# Antibody Fv designs against Moraxella succinate dehydrogenase assembly factor 2

The target is succinate dehydrogenase assembly factor 2 from Moraxella, or possibly one domain of it.

Target sequence: MSKEPTLHQRRIIYQARRGLKELDYYIDPYVKEHYLLADDDEQSAFERLLGYEDPDLLLFFLGQDSPDDEKVAHLIQKIKTLKYA

Starting Fv: VH: QVQLKESGPGLVAPSQSLSITCTVSGFSLSLASVHWVRQPPGKGLEWLGIILISGITLYDSALMSRLSISKDNSKSQVFLKMNSLQSTDTAMYYCASNYVFGPHAMEYWGQGTLVTVSA VL: DVLMTQTPLSLPVSLGDQASISCRSSQIDPVFGEITNLEWYLQKPGQSPKLLIYKVSNRASGVPDRFSGSGSGTDFTLKISGVEAEDLGVYYCFQDDSEQSTFGGGTQLEIK

Structure prediction before any mutation:
């Protein structure tokens, strides 16, 4: 069953498009297939993930740095595995 | 200060392979993605593919079976290889980059290198 | 595959006119609902393309404010208020999607 986004979720989906192809390569599939179906805790972690600046997010996805938020760090690893599955 | 420069073979026979080198200066390839774009004479721009900062490559779906993009960060070079050339591959070939701290668009372009595919 | 359709193919103008160039994408992702990585490039004769607009409406550094981009969904417009001789050339829209990227067919801006 397709889940209709709330106004808040629509704003998050808009914010998720970074325009940097390196980031969007990982983030776009998560938004298309996972974000709206995730539980509240994971959705909140994704919203906090989007609060990092693009250069920092790039380093997190490259594995060259890690966010100080453990739930965001876990979510980044999940998102990366979606591209390898 | 940022410069991209393509270097290619000029004239290539049909059925052979094309190799072009893009040399980048003014920023590190560890902070930039590089696109390849071509333009047949008198025609429009055609996106060929990209190599991301991570080294992941994405290609135009119609051309991906013939294309290979790679890079050497230490030499500041990006390489385009295209196999099985035909006369319709005659074009000006450009490399273009976006820098991670810039507008996330092809802000920097090389001057292009003409490749002619002719017997 | 995404197609980017530009209209018109050729746009003759007098200097000082307003010019308007349209770009339409053949597809839109239903979750995202709109295209956000839409760019405009100008290629003057004998030159490499130059970035004008990124993310639909942001002017690149050094681009005069007579250039403006707008649009939503699949329909986008580049407007040039008060066309100058240096604006002549071919304009391309570009969709920079996360898995593939596509240029429009181009619009030639030329003097009447």
């Amino acid at each position: 069953m397709s889940k209709e986004p709330t106004l808040h979720q629509r704003r998050i989906i808009y914010q998720a498009r970074r325009g940097l192809k390196e980031l969007d390569y990982y983030i776009d599939p998560y938004v298309k297939e996972h974000y709206l179906l995730a539980d509240d805790d994971e959705q909140s972690a994704f919203e906090r993930l989007l609060g990092y600046e693009d250069p920092d997010l790039l380093l997190f996805f490259l594995g060259q740095d890690s966010p100080d938020d453990e739930k965001v760090a876990h979510l980044i690893q999940k998102i990366k595995t979606l591209k390898y599955a | 200060q940022v410069q991209l420069k393509e270097s290619g073979p000029g004239l290539v026979a049909p059925s052979q392979s094309l190799s072009i080198t893009c040399t980048v200066s003014g920023f590190s390839l560890s902070l930039a993605s590089v696109h390849w774009v071509r333009q047949p004479p008198g025609k429009g721009l055609e996106w060929l593919g990209i190599i991301l900062i991570s080294g992941i490559t994405l290609y135009d779906s119609a051309l991906m079976s013939r294309l290979s993009i790679s890079k050497d960060n230490s030499k500041s070079q990006v390489f385009l290889k295209m196999n099985s050339l035909q006369s319709t591959d005659t074009a000006m070939y450009y490399c273009a980059s976006n820098y991670v701290f810039g507008p996330h668009a092809m802000e920097y372009w090389g001057q292009g290198t003409l490749v002619t595919v002719s017997a | 595959d995404v197609l980017m359709t530009q209209t018109p193919l050729s746009l003759p103008v007098s200097l000082g006119d307003q010019a308007s160039i349209s770009c339409r994408s053949s597809q839109i992702d239903p979750v995202f609902g709109e295209i956000t990585n839409l760019e405009w490039y100008l290629q003057k004769p004998g030159q490499s393309p130059k970035l004008l607009i990124y993310k639909v409406s942001n002017r690149a550094s050094g681009v005069p404010d007579r250039f403006s981009g707008s649009g939503s969904g699949t329909d986008f417009t580049l407007k040039i208020s008060g066309v100058e001789a240096e604006d002549l050339g071919v304009y391309y829209c570009f969709q920079d999607d996360s898995e593939q990227s596509t240029f429009g067919g181009g619009t030639q801006l030329e003097i009447k």

The site comprises the R17–L20 loop, helical residues on either side from I13 to K32, a helical patch from D54 to L62, and Y84. Numbering is sequential along each chain. Antibody residues are marked heavy-chain or light-chain, and unmarked residues belong to the target. All structures and binding outcomes here come from computation, not measurement. Each mutant is compared with the parent, the best design so far.

Mutant 1. Heavy-chain S to T at position 54 is paired with light-chain T to D at position 36. The serine hydrogen-bonds to E22, including through the backbone, and the original threonine packs on Y14. Predicted affinity decreases. The new threonine rests on L62 without either E22 bond, a loss that the aspartate's new salt bridge to R17 apparently cannot offset.

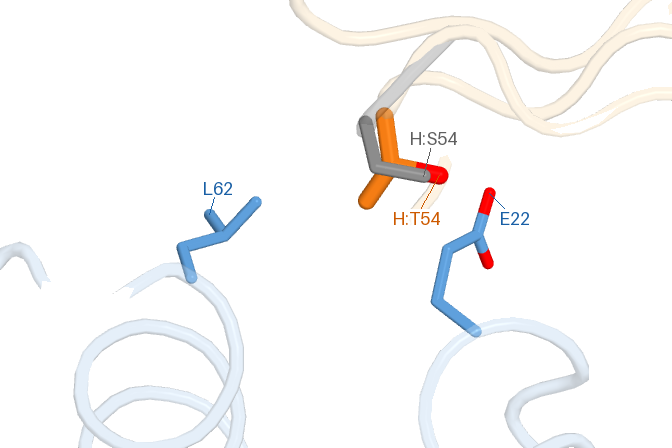
Heavy-chain S to T at position 54 near E22 and L62, with the old side chain gray, the new one orange and target residues blue. Each close-up shows one of several predicted models, with close polar atoms joined by dashes; the text counts only contacts that most of the models share.

Mutant 2. The substitutions are heavy-chain L to F at position 52 and light-chain Q to I at position 100. The leucine packs on K21 and E22, while the glutamine only grazes K21. Predicted affinity increases, and this mutant becomes the parent. Phenylalanine keeps both contacts and reaches Y25 as well. Since the isoleucine remains peripheral, the broader aromatic surface is the likelier cause, though neither change is tested alone.

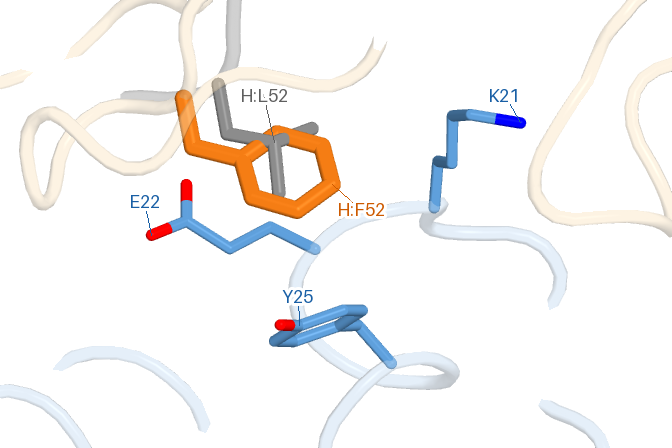
Heavy-chain L to F at position 52, with K21, E22 and Y25.

Mutant 3. Heavy-chain F to V at position 52 accompanies light-chain F to Y at position 32. The first ring covers K21, E22 and Y25; the second lies against I13, R17, D28, V31 and K32. The result is a large decrease in predicted affinity. Tyrosine preserves the packing and adds a hydrogen bond to D28, but valine reaches only E22, which suggests that it is too short.

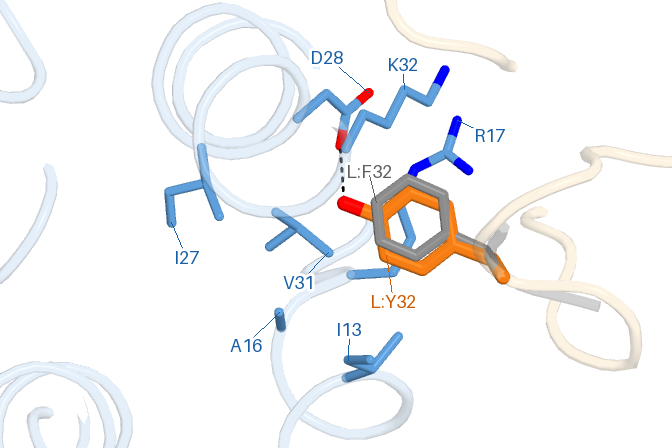
Light-chain F to Y at position 32, among I13, R17, D28, V31 and K32.

Mutant 4. Heavy-chain F to R at position 52 replaces the ring on K21, E22 and Y25, and light-chain I to Y at position 100 replaces a residue that skims K21. Predicted affinity decreases sharply. The Fv shifts, arginine packs only on Y25, tyrosine brushes K32, and heavy-chain S54 loses its E22 bonds. A positive charge beside K21 may be unfavorable, even with E22 nearby.

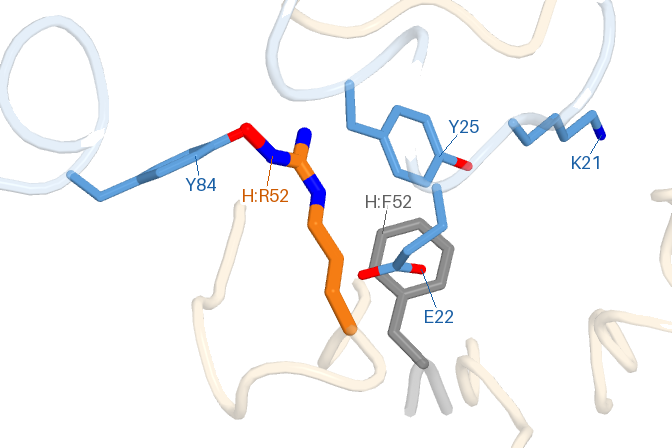
Heavy-chain F to R at position 52, with K21, E22, Y25 and Y84.

Mutant 5. Here F to K at heavy-chain position 52 joins F to K at light-chain position 32, removing the ring beside Y25 and the ring between I13 and K32. Predicted affinity decreases greatly. The complex cannot be placed reliably, so its contacts are unknown. Flexible, charged lysines are plausibly poor substitutes for flat rings near K21, R17 and K32.

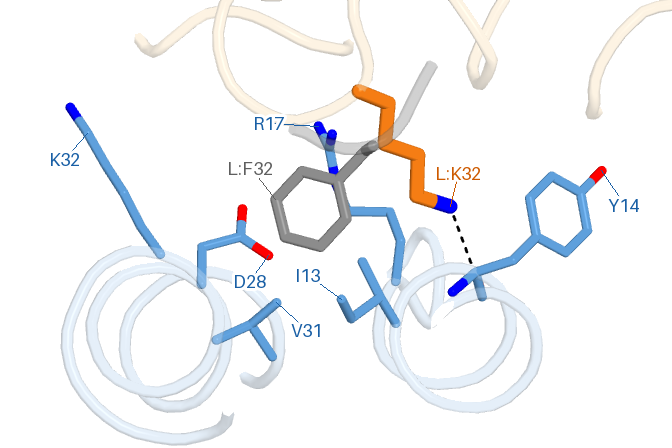
Light-chain F to K at position 32, with I13, Y14, R17, D28, V31 and K32.

Mutant 6. The heavy chain takes I to L at position 50 and F to Y at position 52. Both old residues pack on K21, and the phenylalanine also meets E22 and Y25. There is a decrease in predicted affinity. Both replacements keep the same partners, so the contacts do not explain it; altered branching or the cost of burying a hydroxyl might.

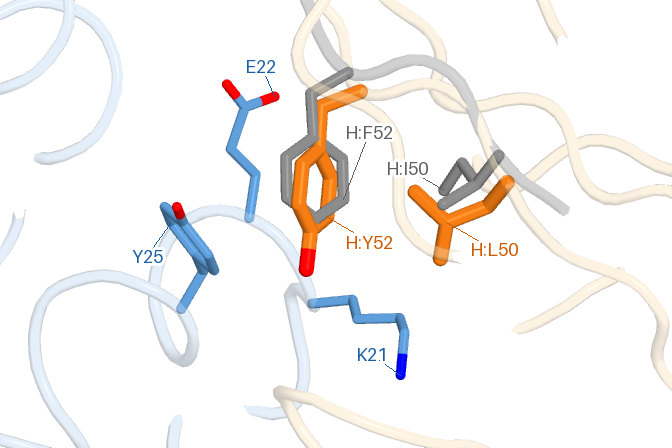
Heavy-chain I to L at position 50 and F to Y at position 52, with K21, E22 and Y25.

Mutant 7. Heavy-chain F to L at position 52 restores the starting residue in place of the ring on K21, E22 and Y25. It comes with heavy-chain F to M at position 101, where the ring rests on P55. Predicted affinity decreases. Leucine falls short of Y25, a likely cost. Methionine still touches P55, though perhaps less snugly than a flat ring.

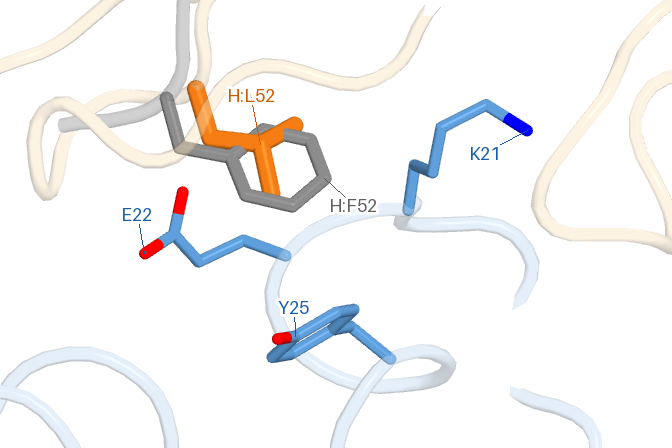
Heavy-chain F to L at position 52, beside K21, E22 and Y25.

Mutant 8. Heavy-chain F to Y at position 52, on K21, E22 and Y25, is combined with light-chain F to N at position 32, whose ring spans I13, R17, D28, V31 and K32. Against the parent, predicted affinity decreases. Tyrosine holds its contacts, but asparagine only skims I13, Y14 and R17, and light-chain D29 switches its salt bridge from K32 to R17. The small amide probably leaves this patch underfilled.

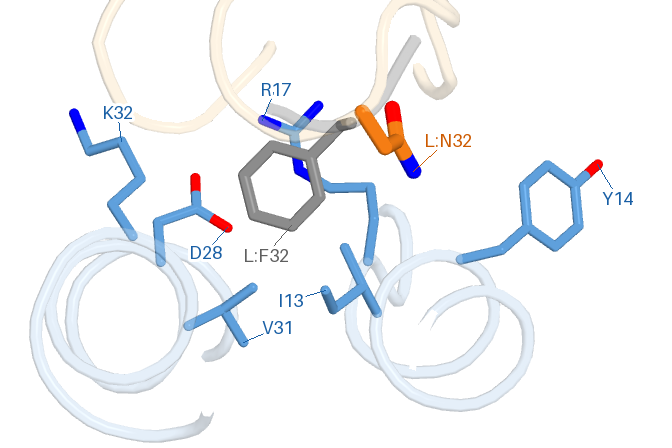
Light-chain F to N at position 32, with I13, Y14, R17, D28, V31 and K32.

Mutant 9. This mutant carries heavy-chain I to V at position 53 and light-chain D to S at position 97. The isoleucine makes a backbone hydrogen bond to E22 and packs on L62; the aspartate lies against R17. Predicted affinity is essentially unchanged, and the parent stays. Valine keeps both interactions and adds L58, while serine forms a backbone hydrogen bond to K21. Both positions seem to have some latitude, unless opposing effects cancel.

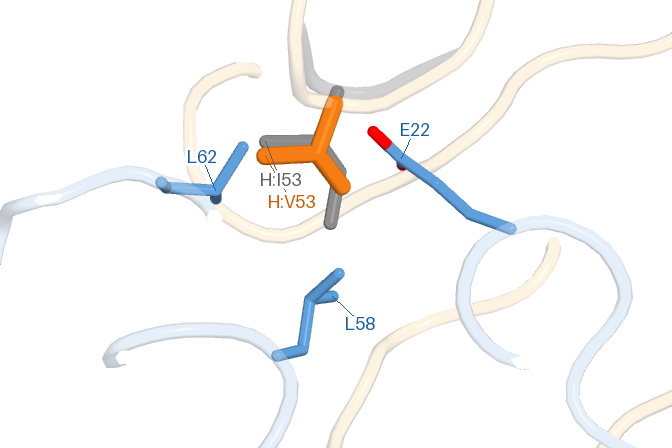
Heavy-chain I to V at position 53, with E22, L58 and L62.

Mutant 10. Heavy-chain S to Y at position 54 is made with light-chain K to N at position 55. The serine hydrogen-bonds to E22, and the lysine to the backbone of R18. Predicted affinity decreases markedly. Tyrosine lies on L62 without the E22 bonds, as threonine does in mutant 1, and the shorter asparagine finds no stable partner. Losing polar anchors on both chains probably accounts for the drop.

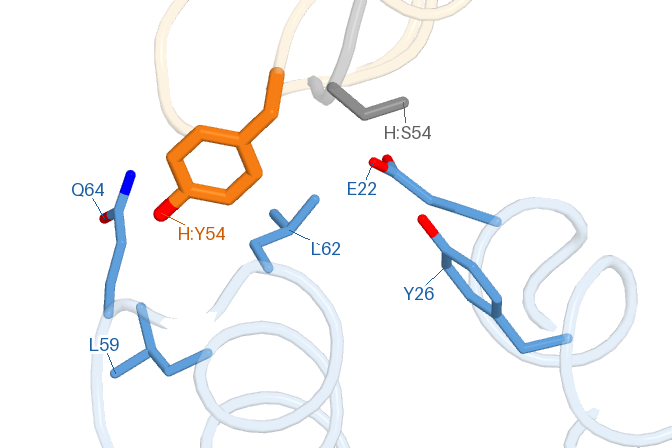
Heavy-chain S to Y at position 54, with E22, Y26, L59, L62 and Q64.

Mutant 11. Heavy-chain F to Y at position 52, on K21, E22 and Y25, now accompanies light-chain V to Q at position 31, where valine packs on K32. A large decrease in predicted affinity follows. Tyrosine again keeps its partners. Glutamine trades K32 for a backbone hydrogen bond to R17, and light-chain D29 loses its K32 salt bridge. A weaker hold on K32 may add to any cost of the hydroxyl.

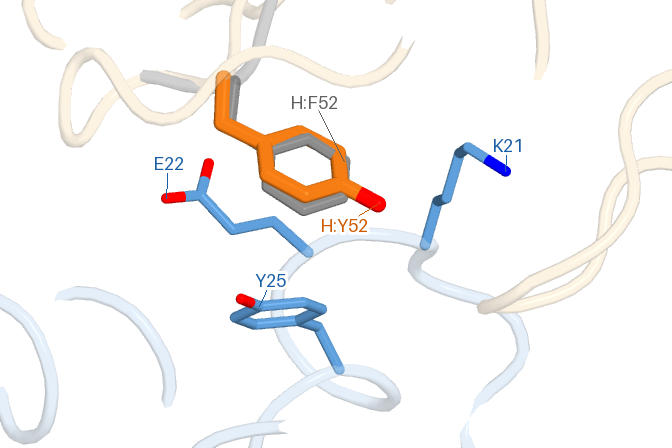
Heavy-chain F to Y at position 52, beside K21, E22 and Y25.

Mutant 12. The pair is heavy-chain F to N at position 52 and light-chain V to I at position 31. The old residues pack on K21, E22 and Y25, and on K32, respectively. Predicted affinity decreases steeply. Isoleucine retains K32, whereas asparagine touches only E22, to which it hydrogen-bonds. That bond seems a poor exchange for packing on K21 and Y25.

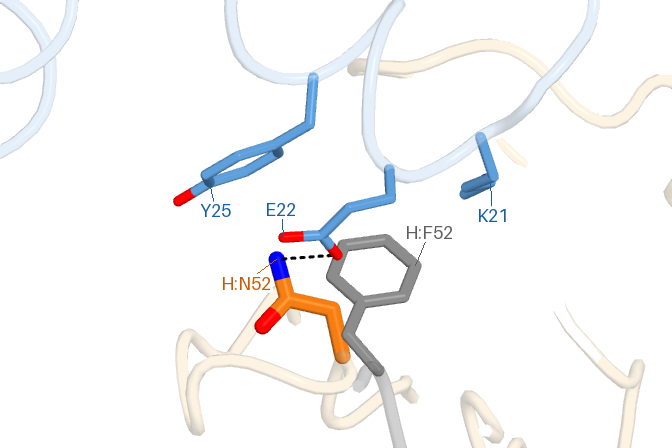
Heavy-chain F to N at position 52, with K21, E22 and Y25.

Mutant 13. Heavy-chain F to L at position 52, replacing the ring on K21, E22 and Y25, is coupled with heavy-chain H to G at position 104. The histidine packs on G19 and L20 and hydrogen-bonds to D54. The pair decreases predicted affinity. Leucine again misses Y25, and glycine, with no side chain, only brushes G19. Either loss could contribute.

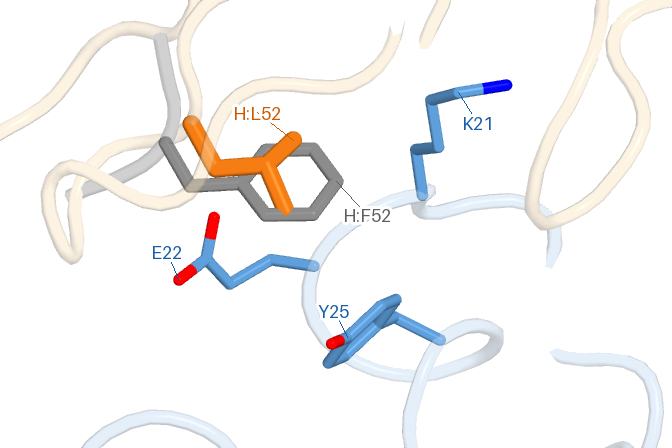
Heavy-chain F to L at position 52, near K21, E22 and Y25.

Mutant 14. Heavy-chain N to E at position 98 comes with light-chain E to P at position 99. The old residues make only glancing contact, with L20 and K21 respectively. Predicted affinity increases, making this the new parent. The longer glutamate packs on L20 and hydrogen-bonds to the K21 backbone. Proline bonds to K21 through its own backbone and may stiffen its loop. Heavy-chain S54 and I56 also pick up Y26. Tighter enclosure of K21 is a plausible reason, but the two contributions cannot be separated.

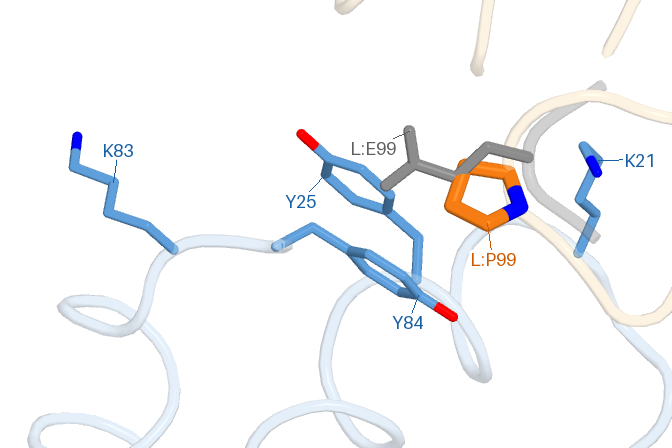
Light-chain E to P at position 99, with K21, Y25, K83 and Y84.

Mutant 15. The heavy chain receives F to M at position 52 and I to V at position 56. The phenylalanine packs on K21, E22 and Y25, and the isoleucine on Y25 and Y26. Predicted affinity decreases substantially. Methionine keeps the same partners, but valine no longer reaches Y26, and heavy-chain S54 loses its bond to that residue. Losing Y26 and a rigid ring may both matter.

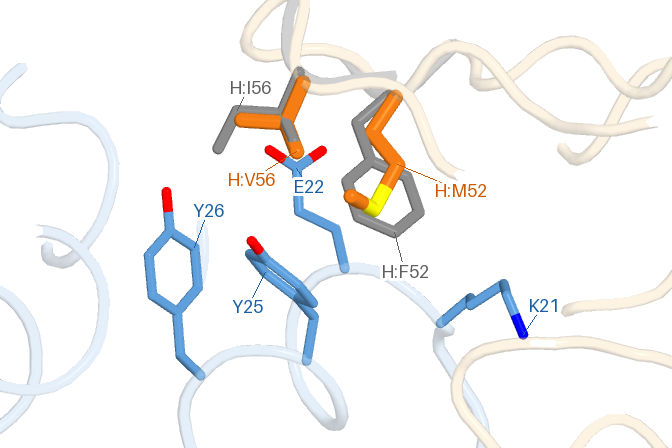
Heavy-chain F to M at position 52 and I to V at position 56, with K21, E22, Y25 and Y26.

The best design is mutant 14, with a confidently modelled interface and predicted affinity far above the start. It carries heavy-chain F52 and E98 and light-chain P99 and I100.

Final Fv: VH: QVQLKESGPGLVAPSQSLSITCTVSGFSLSLASVHWVRQPPGKGLEWLGIIFISGITLYDSALMSRLSISKDNSKSQVFLKMNSLQSTDTAMYYCASEYVFGPHAMEYWGQGTLVTVSA VL: DVLMTQTPLSLPVSLGDQASISCRSSQIDPVFGEITNLEWYLQKPGQSPKLLIYKVSNRASGVPDRFSGSGSGTDFTLKISGVEAEDLGVYYCFQDDSPISTFGGGTQLEIK

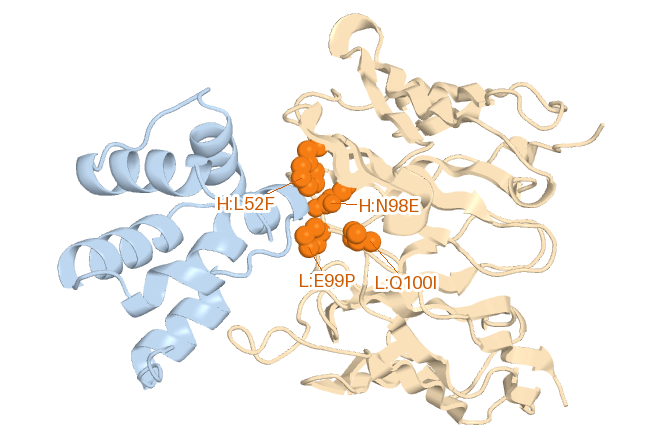
The final complex, with the target pale blue, the Fv pale orange and side chains that differ from the start as orange spheres.

Because substitutions come in pairs, preferences at single positions are inferences. The predictions favor surrounding K21, with nonpolar packing from heavy-chain I50 and F52, a salt bridge from light-chain D96, and hydrogen bonds from heavy-chain E98 and light-chain S98, P99 and S101. Phenylalanine is preferred at heavy-chain 52, where it spans K21, E22 and Y25; every mutant replacing it fares worse, even with tyrosine or methionine. Nearby, the predictions favor a small hydrogen-bonding serine at heavy-chain 54 for E22 and Y26, and a nonpolar side chain at heavy-chain 56 long enough to reach Y26.

Elsewhere they favor a ring at light-chain 32 across I13, R17 and V31, with light-chain V31 and D29 holding K32. Light-chain K55 at R18, heavy-chain F101 on P55 and heavy-chain H104 against G19 and L20 appear worth keeping, while heavy-chain 53 and light-chain 97 look more tolerant. The changes to avoid are small or positively charged replacements for heavy-chain F52 or light-chain F32, added bulk at heavy-chain 54, and trading broad packing for a lone hydrogen bond.